A nanobody against a Silvimonas MliC family protein

The starting design is a 119-residue nanobody that sits across several strands and the adjoining loops of an MliC family protein from Silvimonas. All structures here are computed, and each change in binding reflects how a prediction model rates that variant's interface, with nothing measured.

Target: MLHLAQKALVTGLLALPALAWATPEQINGRYECANGQAFTVQSNAEMSHVRIRYAYRILDLAQTPVASGAAWGDGEWLWHSKGADSFLEHDGNMIAFECHKVAD

Starting nanobody: QVQLVESGGGLVQAGGSLRLSCAASGYTFSEYNMGWYRQAPGKERELVAGISAIGGSTYYADSVKGRFTISRDNAKNTVYLQMNSLKPEDTAVYYCAAGKFRRGSADYWGQGTQVTVSS

Backbone model:
């Protein structure tokens, strides 16, 4: 019963492959920010959730609608990414400015 | 040729206010993050405030949060820093910066404007 509704929604969205050139490998990794903050990002396969390790915190964030780019949040924390640029907010206050994934 | 020109610095008493301006030219202003850095004598340059090209979201260092406000006017290619409730600790040269920001580094920098807050 619950599984049928979830499967139908997920399956219907997979028909947009032109927007799905992104993979977890493209966003997973360490990020460094202009204000000296740093964190790591690890997404699930669907990129509907990310786990962010920031300081000694673990943030489990779900994808959230935004006008441009992509964002993940839990009502307190928000990670917003567009192209190579991103930022991290807590309670609507940006705490990490201009964050970029670093090479290995 | 990219230019960033700061103005609005000066001498002000503690508790006072100043508004800094940074006029930008030579690049597509709306596509870059903009920021204000400051450097006091003997200290490292620090990012004080930033404004993101992603939706105009703003960043403030803890030391200025609630007192300083960054804004941008894309029609005038200008970024502003409104500084209220100024403290002697805010005394520094303030620099406008554009582009990628990391640990005191940016693509383009202004020449700086002095802000001096007397007690």
């Amino acid at each position: 019963m619950l599984h049928l509704a979830q499967k139908a929604l997920v399956t219907g969205l997979l028909a947009l492959p032109a927007l799905a050139w992104a993979t977890p490998e493209q966003i997973n990794g360490r990020y460094e920010c202009a204000n000296g903050q740093a964190f790591t990002v690890q997404s699930n396969a669907e990129m509907s959730h990310v786990r962010i390790r920031y300081a000694y915190r673990i943030l489990d964030l779900a994808q959230t609608p935004v006008a441009s780019g992509a964002a993940w949040g839990d009502g307190e924390w928000l990670w917003h990414s567009k192209g190579a640029d991103s930022f991290l907010e807590h309670d609507g206050n940006m705490i990490a400015f201009e964050c970029h994934k670093v090479a290995d | 040729q990219v230019q960033l020109v700061e103005s609005g610095g000066g001498l002000v008493q503690a508790g006072g206010s100043l508004r800094l301006s940074c006029a930008a030219s030579g690049y597509t202003f709306s596509e870059y993050n903009m920021g204000w850095y400051r450097q006091a004598p003997g200290k490292e340059r620090e990012l004080v405030a930033g404004i993101s090209a992603i939706g105009g979201s703003t960043y403030y260092a803890d030391s200025v949060k609630g007192r300083f406000t960054i804004s941008r006017d894309n029609a005038k290619n200008t970024v502003y820093l409104q500084m209220n409730s100024l403290k002697p600790e805010d005394t520094a040269v303030y620099y406008c910066a554009a582009g990628k920001f990391r640990r005191g580094s940016a693509d383009y920098w202004g020449q700086g404007t002095q802000v001096t807050v007397s007690s």

Numbering is sequential along each chain, with no antibody scheme. CDR2 covers the strands, with Ile54 against target His80, Lys82, Asp85 and Phe87, Ser57 on Phe87, and Tyr59 over Asn35, Met94 and Phe97. Framework Leu47 meets target Ala34, Asn35 and Phe97. Asn33 of CDR1 hydrogen bonds to target Asp85 and Glu98 and leans on Phe97. In CDR3, Lys100 and Phe101 both make backbone hydrogen bonds to target Glu98, and Phe101 rests against Ala34, Phe97 and Glu98. This design is the first baseline.

Trial 1 combines Ala53Gly and Lys100Phe and is predicted to diminish binding sharply. Ala53 in CDR2 has no lasting contact, while Lys100 has its backbone bond to target Glu98. The variant cannot be placed reliably on the target, and the effects of the two mutations cannot be separated.

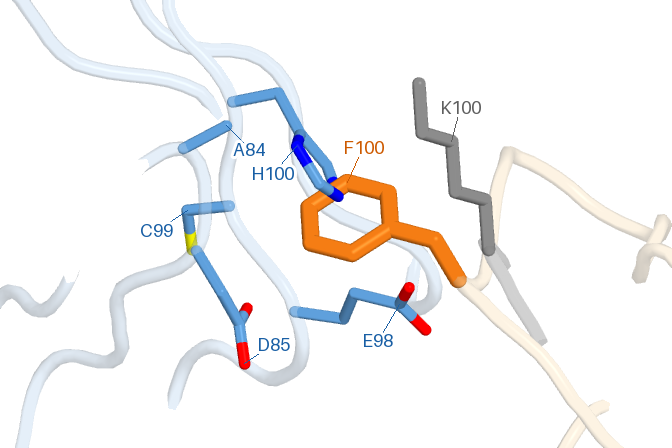
Lys100Phe laid onto the earlier pose, with the old side chain in gray, the new one in orange and target residues, including Asp85, Glu98 and His100, in blue. Only one of the repeated predictions is pictured each time, with dashes for its possible hydrogen bonds; the text counts only contacts that most of the models share.

In trial 2, Ser52Gly, the modelled interface deteriorates badly. Ser52 only grazes target Asp85, Phe87, Met94 and Phe97, yet without it no dependable pose emerges. Such light contacts hardly explain the loss, though glycine may loosen CDR2.

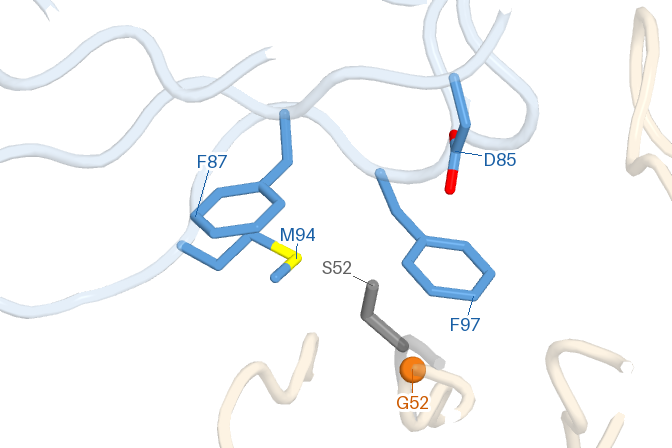
Ser52Gly laid onto the earlier pose, near target Asp85, Phe87, Met94 and Phe97.

Trial 3, Arg102Trp, underperforms heavily in silico. This CDR3 arginine has no persistent partner on the target, but replacing its flexible, charged side chain with a bulky ring leaves the binding mode uncertain. The contacts do not say why.

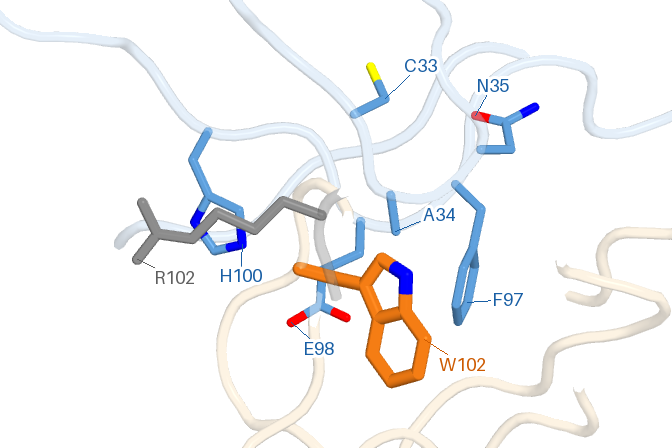
Arg102Trp on the earlier pose, with target Ala34, Phe97, Glu98 and His100.

Ser52Asp, in trial 4, is expected to reduce affinity greatly, and the complex is no longer well defined. The serine lies near target Asp85 and the hydrophobic Phe87, Met94 and Phe97, so a carboxylate here plausibly faces both charge repulsion and poor solvation.

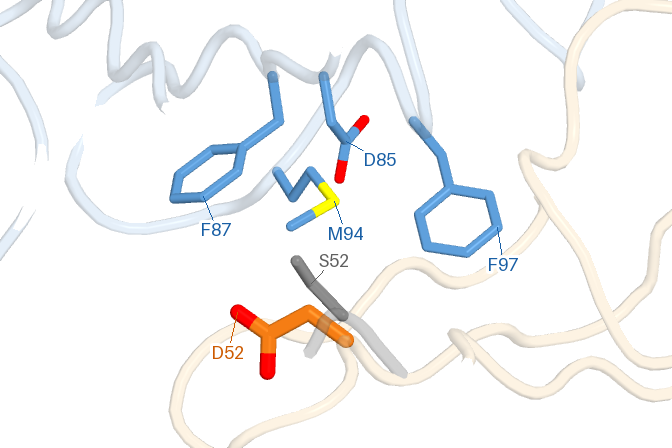
Ser52Asp on the earlier pose, beside target Asp85, Phe87, Met94 and Phe97.

Trial 5 pairs Lys100Thr with Phe101Gly, and the modelled interface improves. Both backbone bonds to target Glu98 go, along with the phenyl ring's packing. The new residues merely brush target Ala84, Asp85 and Glu98, with Gly101 also near Cys99 and His100. The gains lie elsewhere: binder Ser52 settles against target Phe87, Ser57 hydrogen bonds to Glu89, and Arg103 makes a backbone bond to His100. A less bulky CDR3 may let the nanobody seat itself differently, although this trial cannot divide the credit. Both mutations enter the baseline.

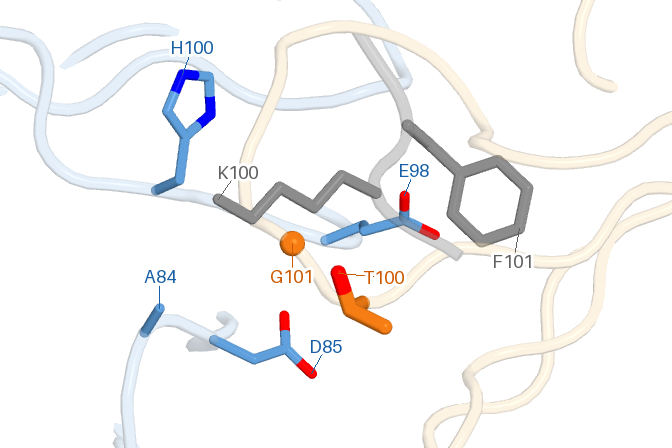
Lys100Thr and Phe101Gly near target Ala84, Asp85, Glu98 and His100, with the old binder laid onto the new pose.

Trial 6, Thr100Ile, is predicted to be strongly deleterious. Threonine's light contact with target Ala84, Asp85 and Glu98 gives way to an unresolved pose. Both side chains are beta-branched, but isoleucine has an ethyl group in place of the hydroxyl. Since lysine also supports a defined complex, this acidic neighborhood may prefer a polar residue.

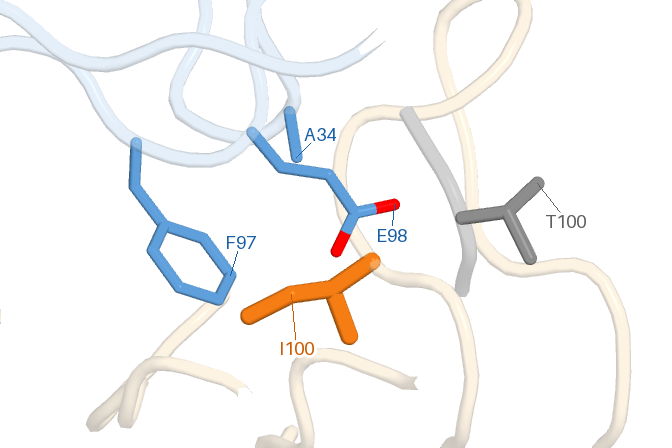
Thr100Ile laid onto the earlier pose, with target Ala34, Phe97 and Glu98.

Trial 7 repeats Ser52Asp on the new baseline, and it again falls far short in silico. Ser52 now lies directly against target Phe87, and the aspartate variant finds no convincing placement. Changing CDR3 has apparently made this spot no more hospitable to a negative charge.

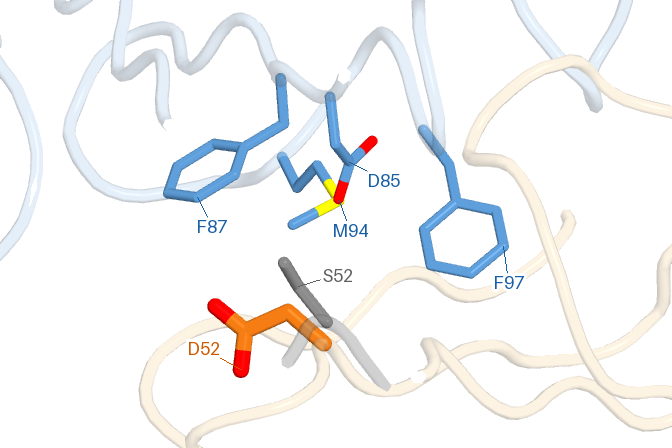
Ser52Asp overlaid on the earlier pose, among target Asp85, Phe87, Met94 and Phe97.

With Tyr59Leu and Ala106Phe in trial 8, the modelled interface deteriorates greatly. Leu59 keeps target Asn35 and Met94 but trades Phe97 for Ile95. Phe106 in CDR3 reaches target Phe97 and Glu98, where alanine had no stable contact. Binder Ser52 and Ser57 also pick up target Met94, and Gly104 gains a backbone bond to His100. Losing the tyrosine's aromatic contact with Phe97 may outweigh all these additions, but Phe106 could equally be responsible.

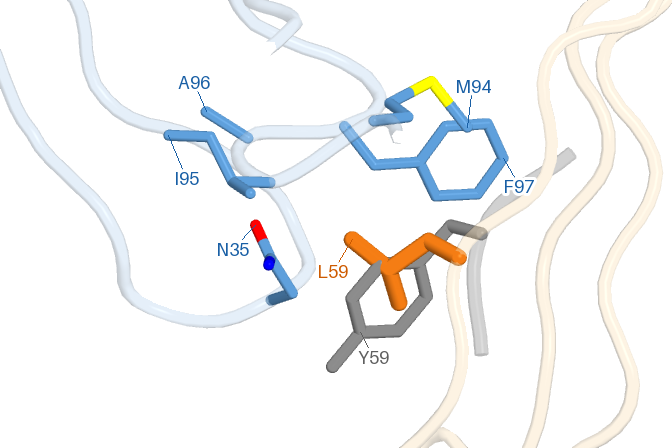
Tyr59Leu beside target Asn35, Met94, Ile95 and Phe97.

Trial 9, Thr100Phe with Arg103Gly, is expected to reduce affinity severely. In the baseline, Thr100 skims target Asp85 and Glu98, and Arg103 has its backbone bond to His100. The variant has no trustworthy pose. This fits a dislike of hydrophobic residues at binder position 100, although glycine could also unsettle the loop.

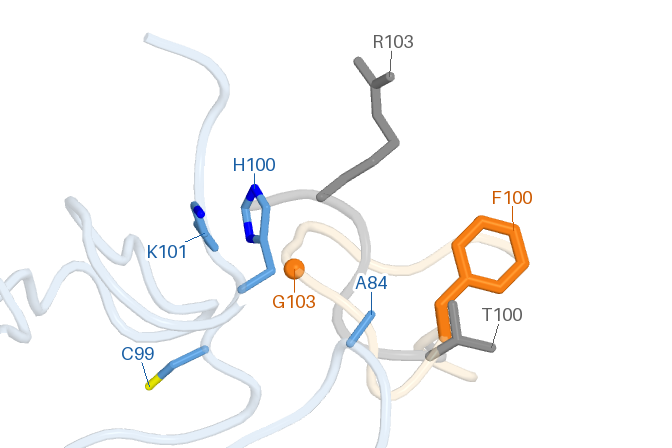
Thr100Phe and Arg103Gly on the earlier pose, with target Ala84, Cys99, His100 and Lys101.

Tyr59Arg, in trial 10, is predicted to diminish binding substantially. The tyrosine spreads over target Asn35, Met94 and Phe97, and with arginine the docking becomes uncertain. A flexible, charged chain is probably a poor substitute for a flat ring on this largely nonpolar patch.

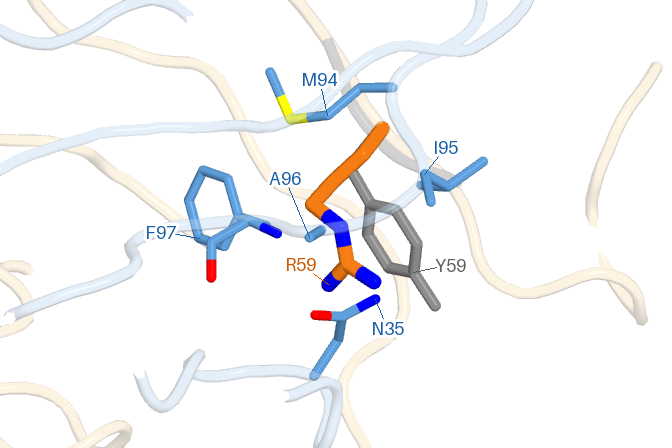
Tyr59Arg laid onto the earlier pose, facing target Asn35, Met94 and Phe97.

Trial 11 introduces Ser57Glu, which underperforms by a wide margin in silico. Serine rests on target Phe87 and hydrogen bonds to Glu89, whereas the mutant yields no reliable complex. Glutamate is longer, lacks the hydroxyl donor and would likely repel Glu89.

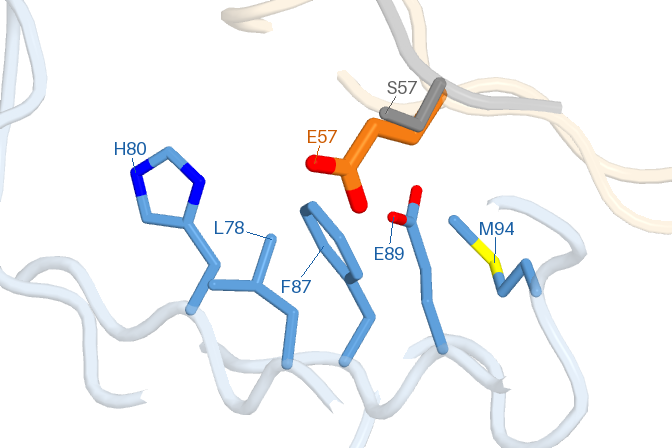
Ser57Glu on the earlier pose, near target His80, Phe87, Glu89 and Met94.

In trial 12, Ile54Lys is predicted to be highly deleterious. Isoleucine nestles among target His80, Lys82, Asp85 and Phe87, and the lysine variant has no settled position. Although Asp85 offers a possible salt bridge, the nearby Lys82 and the loss of compact hydrophobic packing may matter more.

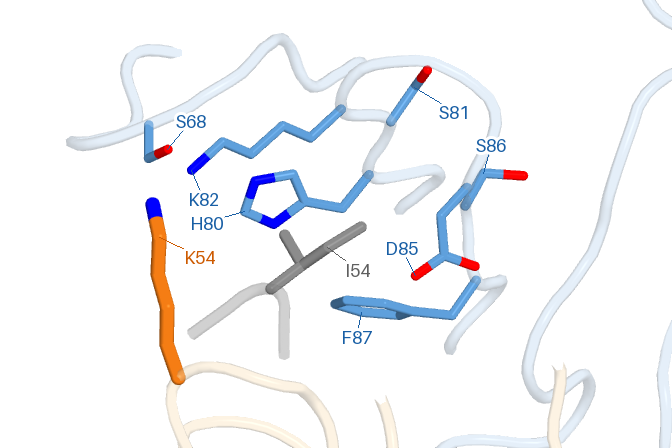
Ile54Lys on the earlier pose, among target His80, Lys82, Asp85 and Phe87.

Trial 13, Ile51Val, outperforms the baseline in silico. Either residue at this CDR2 position makes only glancing contact with target Phe97, so the contacts do not account for the gain. Removing a methyl group might ease the packing that supports the loop. Val51 is carried forward.

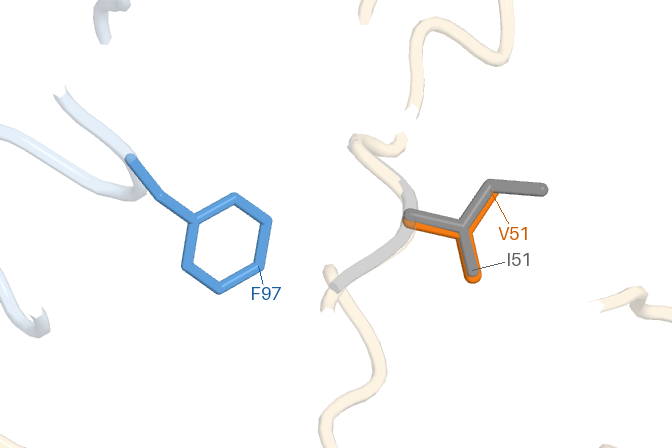
Ile51Val with target Phe97.

Trial 14 combines Thr100Phe with Arg103Lys and is predicted to diminish binding sharply. In this baseline Arg103 only just reaches target His100, and Thr100 still skims Ala84, Asp85 and Glu98. The pose becomes indeterminate even though lysine preserves the charge. Suspicion falls on the phenylalanine shared with trials 1 and 9, but none of these trials isolates it.

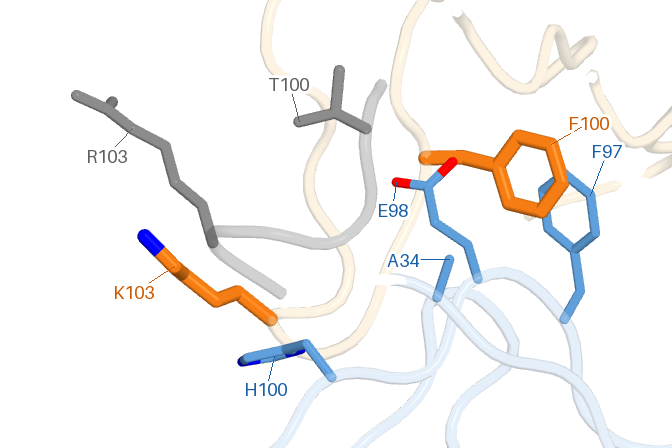
Thr100Phe and Arg103Lys on the earlier pose, with target Ala34, Phe97, Glu98 and His100.

Gly99Ala, in trial 15, is expected to reduce affinity. Both residues touch target Glu98 only lightly, leaving no evident cause at the interface. Glycine's backbone freedom may be useful at the start of CDR3.

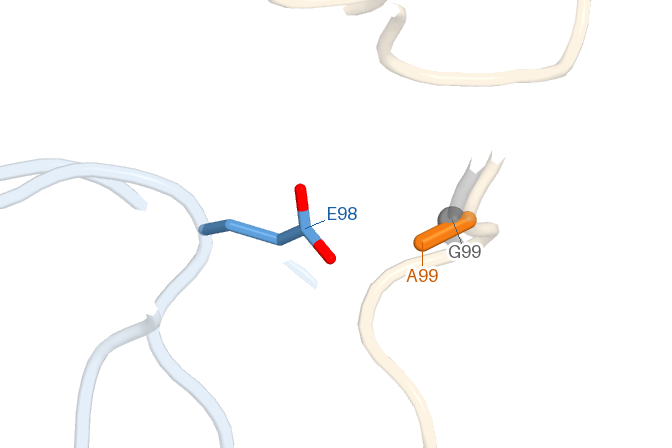
Gly99Ala next to target Glu98.

Trial 16, Gly55Thr, is predicted to boost binding. Glycine makes no consistent contact, while threonine lies against target His80 and Phe87, which binder Ile54 already engages. A small branched side chain seems to fill unused space and extend that patch. Thr55 joins the baseline.

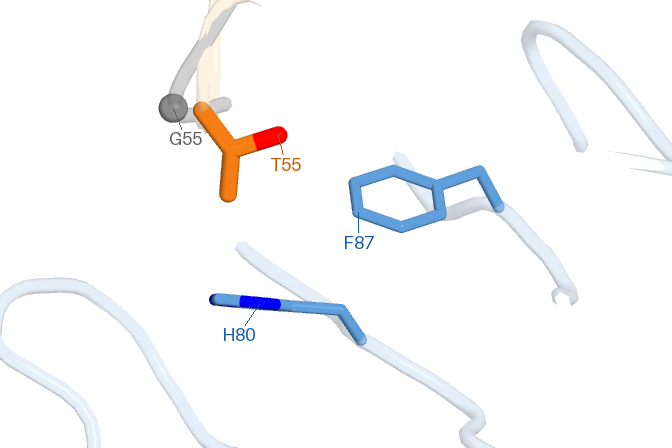
Gly55Thr beside target His80 and Phe87.

With Thr55Trp in trial 17, the modelled interface deteriorates drastically. Threonine's fit against target His80 and Phe87 is replaced by a poorly determined complex. Taken with the glycine result, this suggests room for a modest side chain but not for an indole.

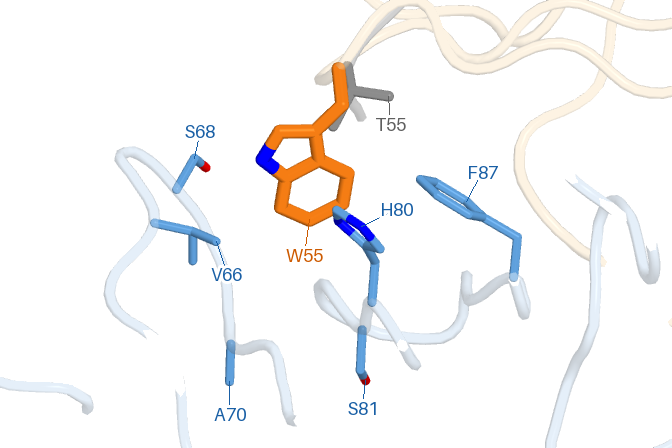
Thr55Trp laid onto the earlier pose, near target Val66, Ser68, His80 and Phe87.

Trial 18, Gly101Phe, restores the starting residue and underperforms in silico. In place of glycine's faint contacts, phenylalanine regains its packing against target Phe97 and Glu98 and the backbone bond to Glu98. This isolates part of trial 5: in the present background, glycine is favored despite touching less, perhaps because it lets CDR3 lie more comfortably. Gly101 stays.

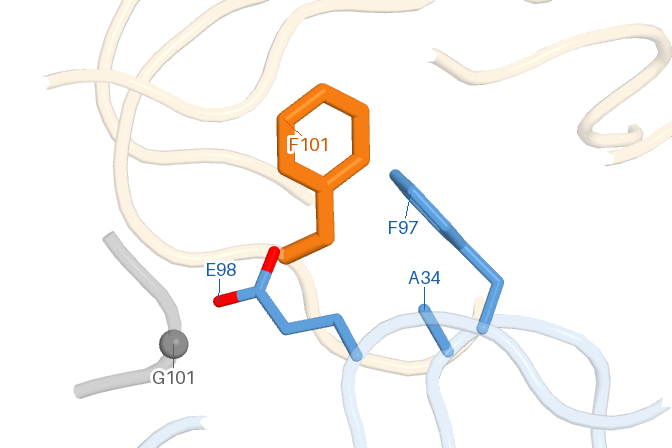
Gly101Phe with target Ala34, Phe97 and Glu98, the old binder laid onto the new pose.

Trial 19 brings together Ile54Met and Tyr59His and is expected to reduce affinity greatly. It alters both the contact around target His80 and Phe87 and the one over Met94 and Phe97, and no credible pose results. Methionine's flexibility or histidine's smaller, more polar ring could each be to blame.

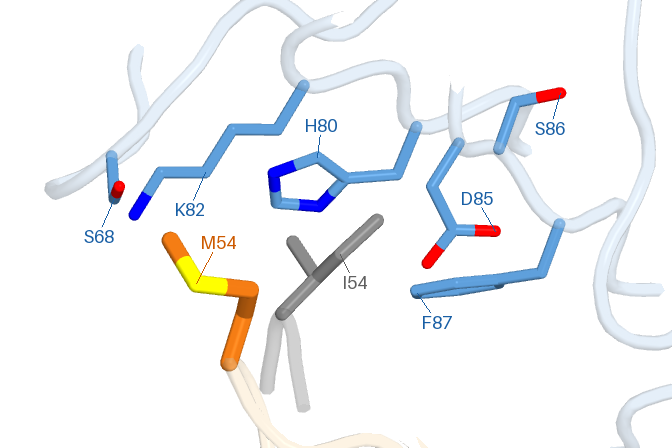
Ile54Met on the earlier pose, among target His80, Lys82, Asp85 and Phe87.

The best design is the one from trial 16, carrying Ile51Val, Gly55Thr, Lys100Thr and Phe101Gly. It far outperforms the starting nanobody in silico, and its interface is predicted with confidence.

Final nanobody: QVQLVESGGGLVQAGGSLRLSCAASGYTFSEYNMGWYRQAPGKERELVAGVSAITGSTYYADSVKGRFTISRDNAKNTVYLQMNSLKPEDTAVYYCAAGTGRRGSADYWGQGTQVTVSS

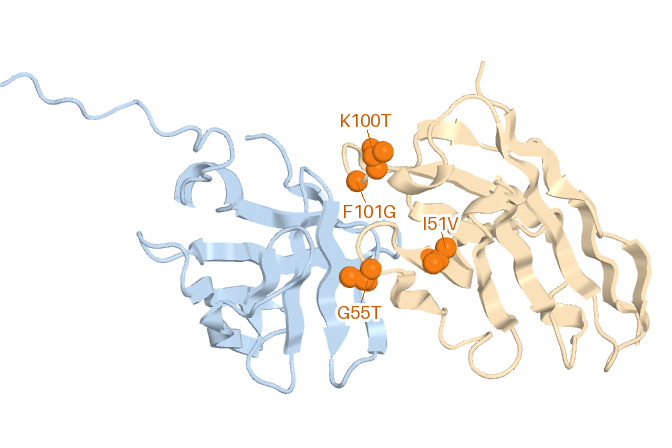
The whole final complex, with the target in pale blue, the binder in pale orange and the side chains that differ from the start as orange spheres.

The predictions favor a binder built around two target aromatics, Phe87 and Phe97. Around Phe87 and neighboring His80, they favor compact CDR2 side chains: a branched hydrophobe at Ile54, a modest residue such as Thr55, and serines at 52 and 57, the latter hydrogen bonding to target Glu89. Over Phe97 and Met94, binder Tyr59 is preferred to every replacement tried, though only arginine was tested alone. Binder Leu47 and Asn33 also cover Phe97, with Asn33 bonding to target Asp85 and Glu98, but neither was varied.

In CDR3, the predictions favor small residues, with glycines at 99 and 101 flanking a polar Thr100, and they retain Arg102 and the backbone bond from Arg103 to target His100. Valine is preferred to isoleucine at binder position 51. They argue against glycine at 52, acidic residues at 52 or 57, positive charge at 54 or 59, tryptophan at 55 or 102, and hydrophobic bulk at 100. Extra contacts alone are a poor guide here, since variants with phenylalanine at binder position 101 or 106 add packing against the target and still have weaker predicted binding.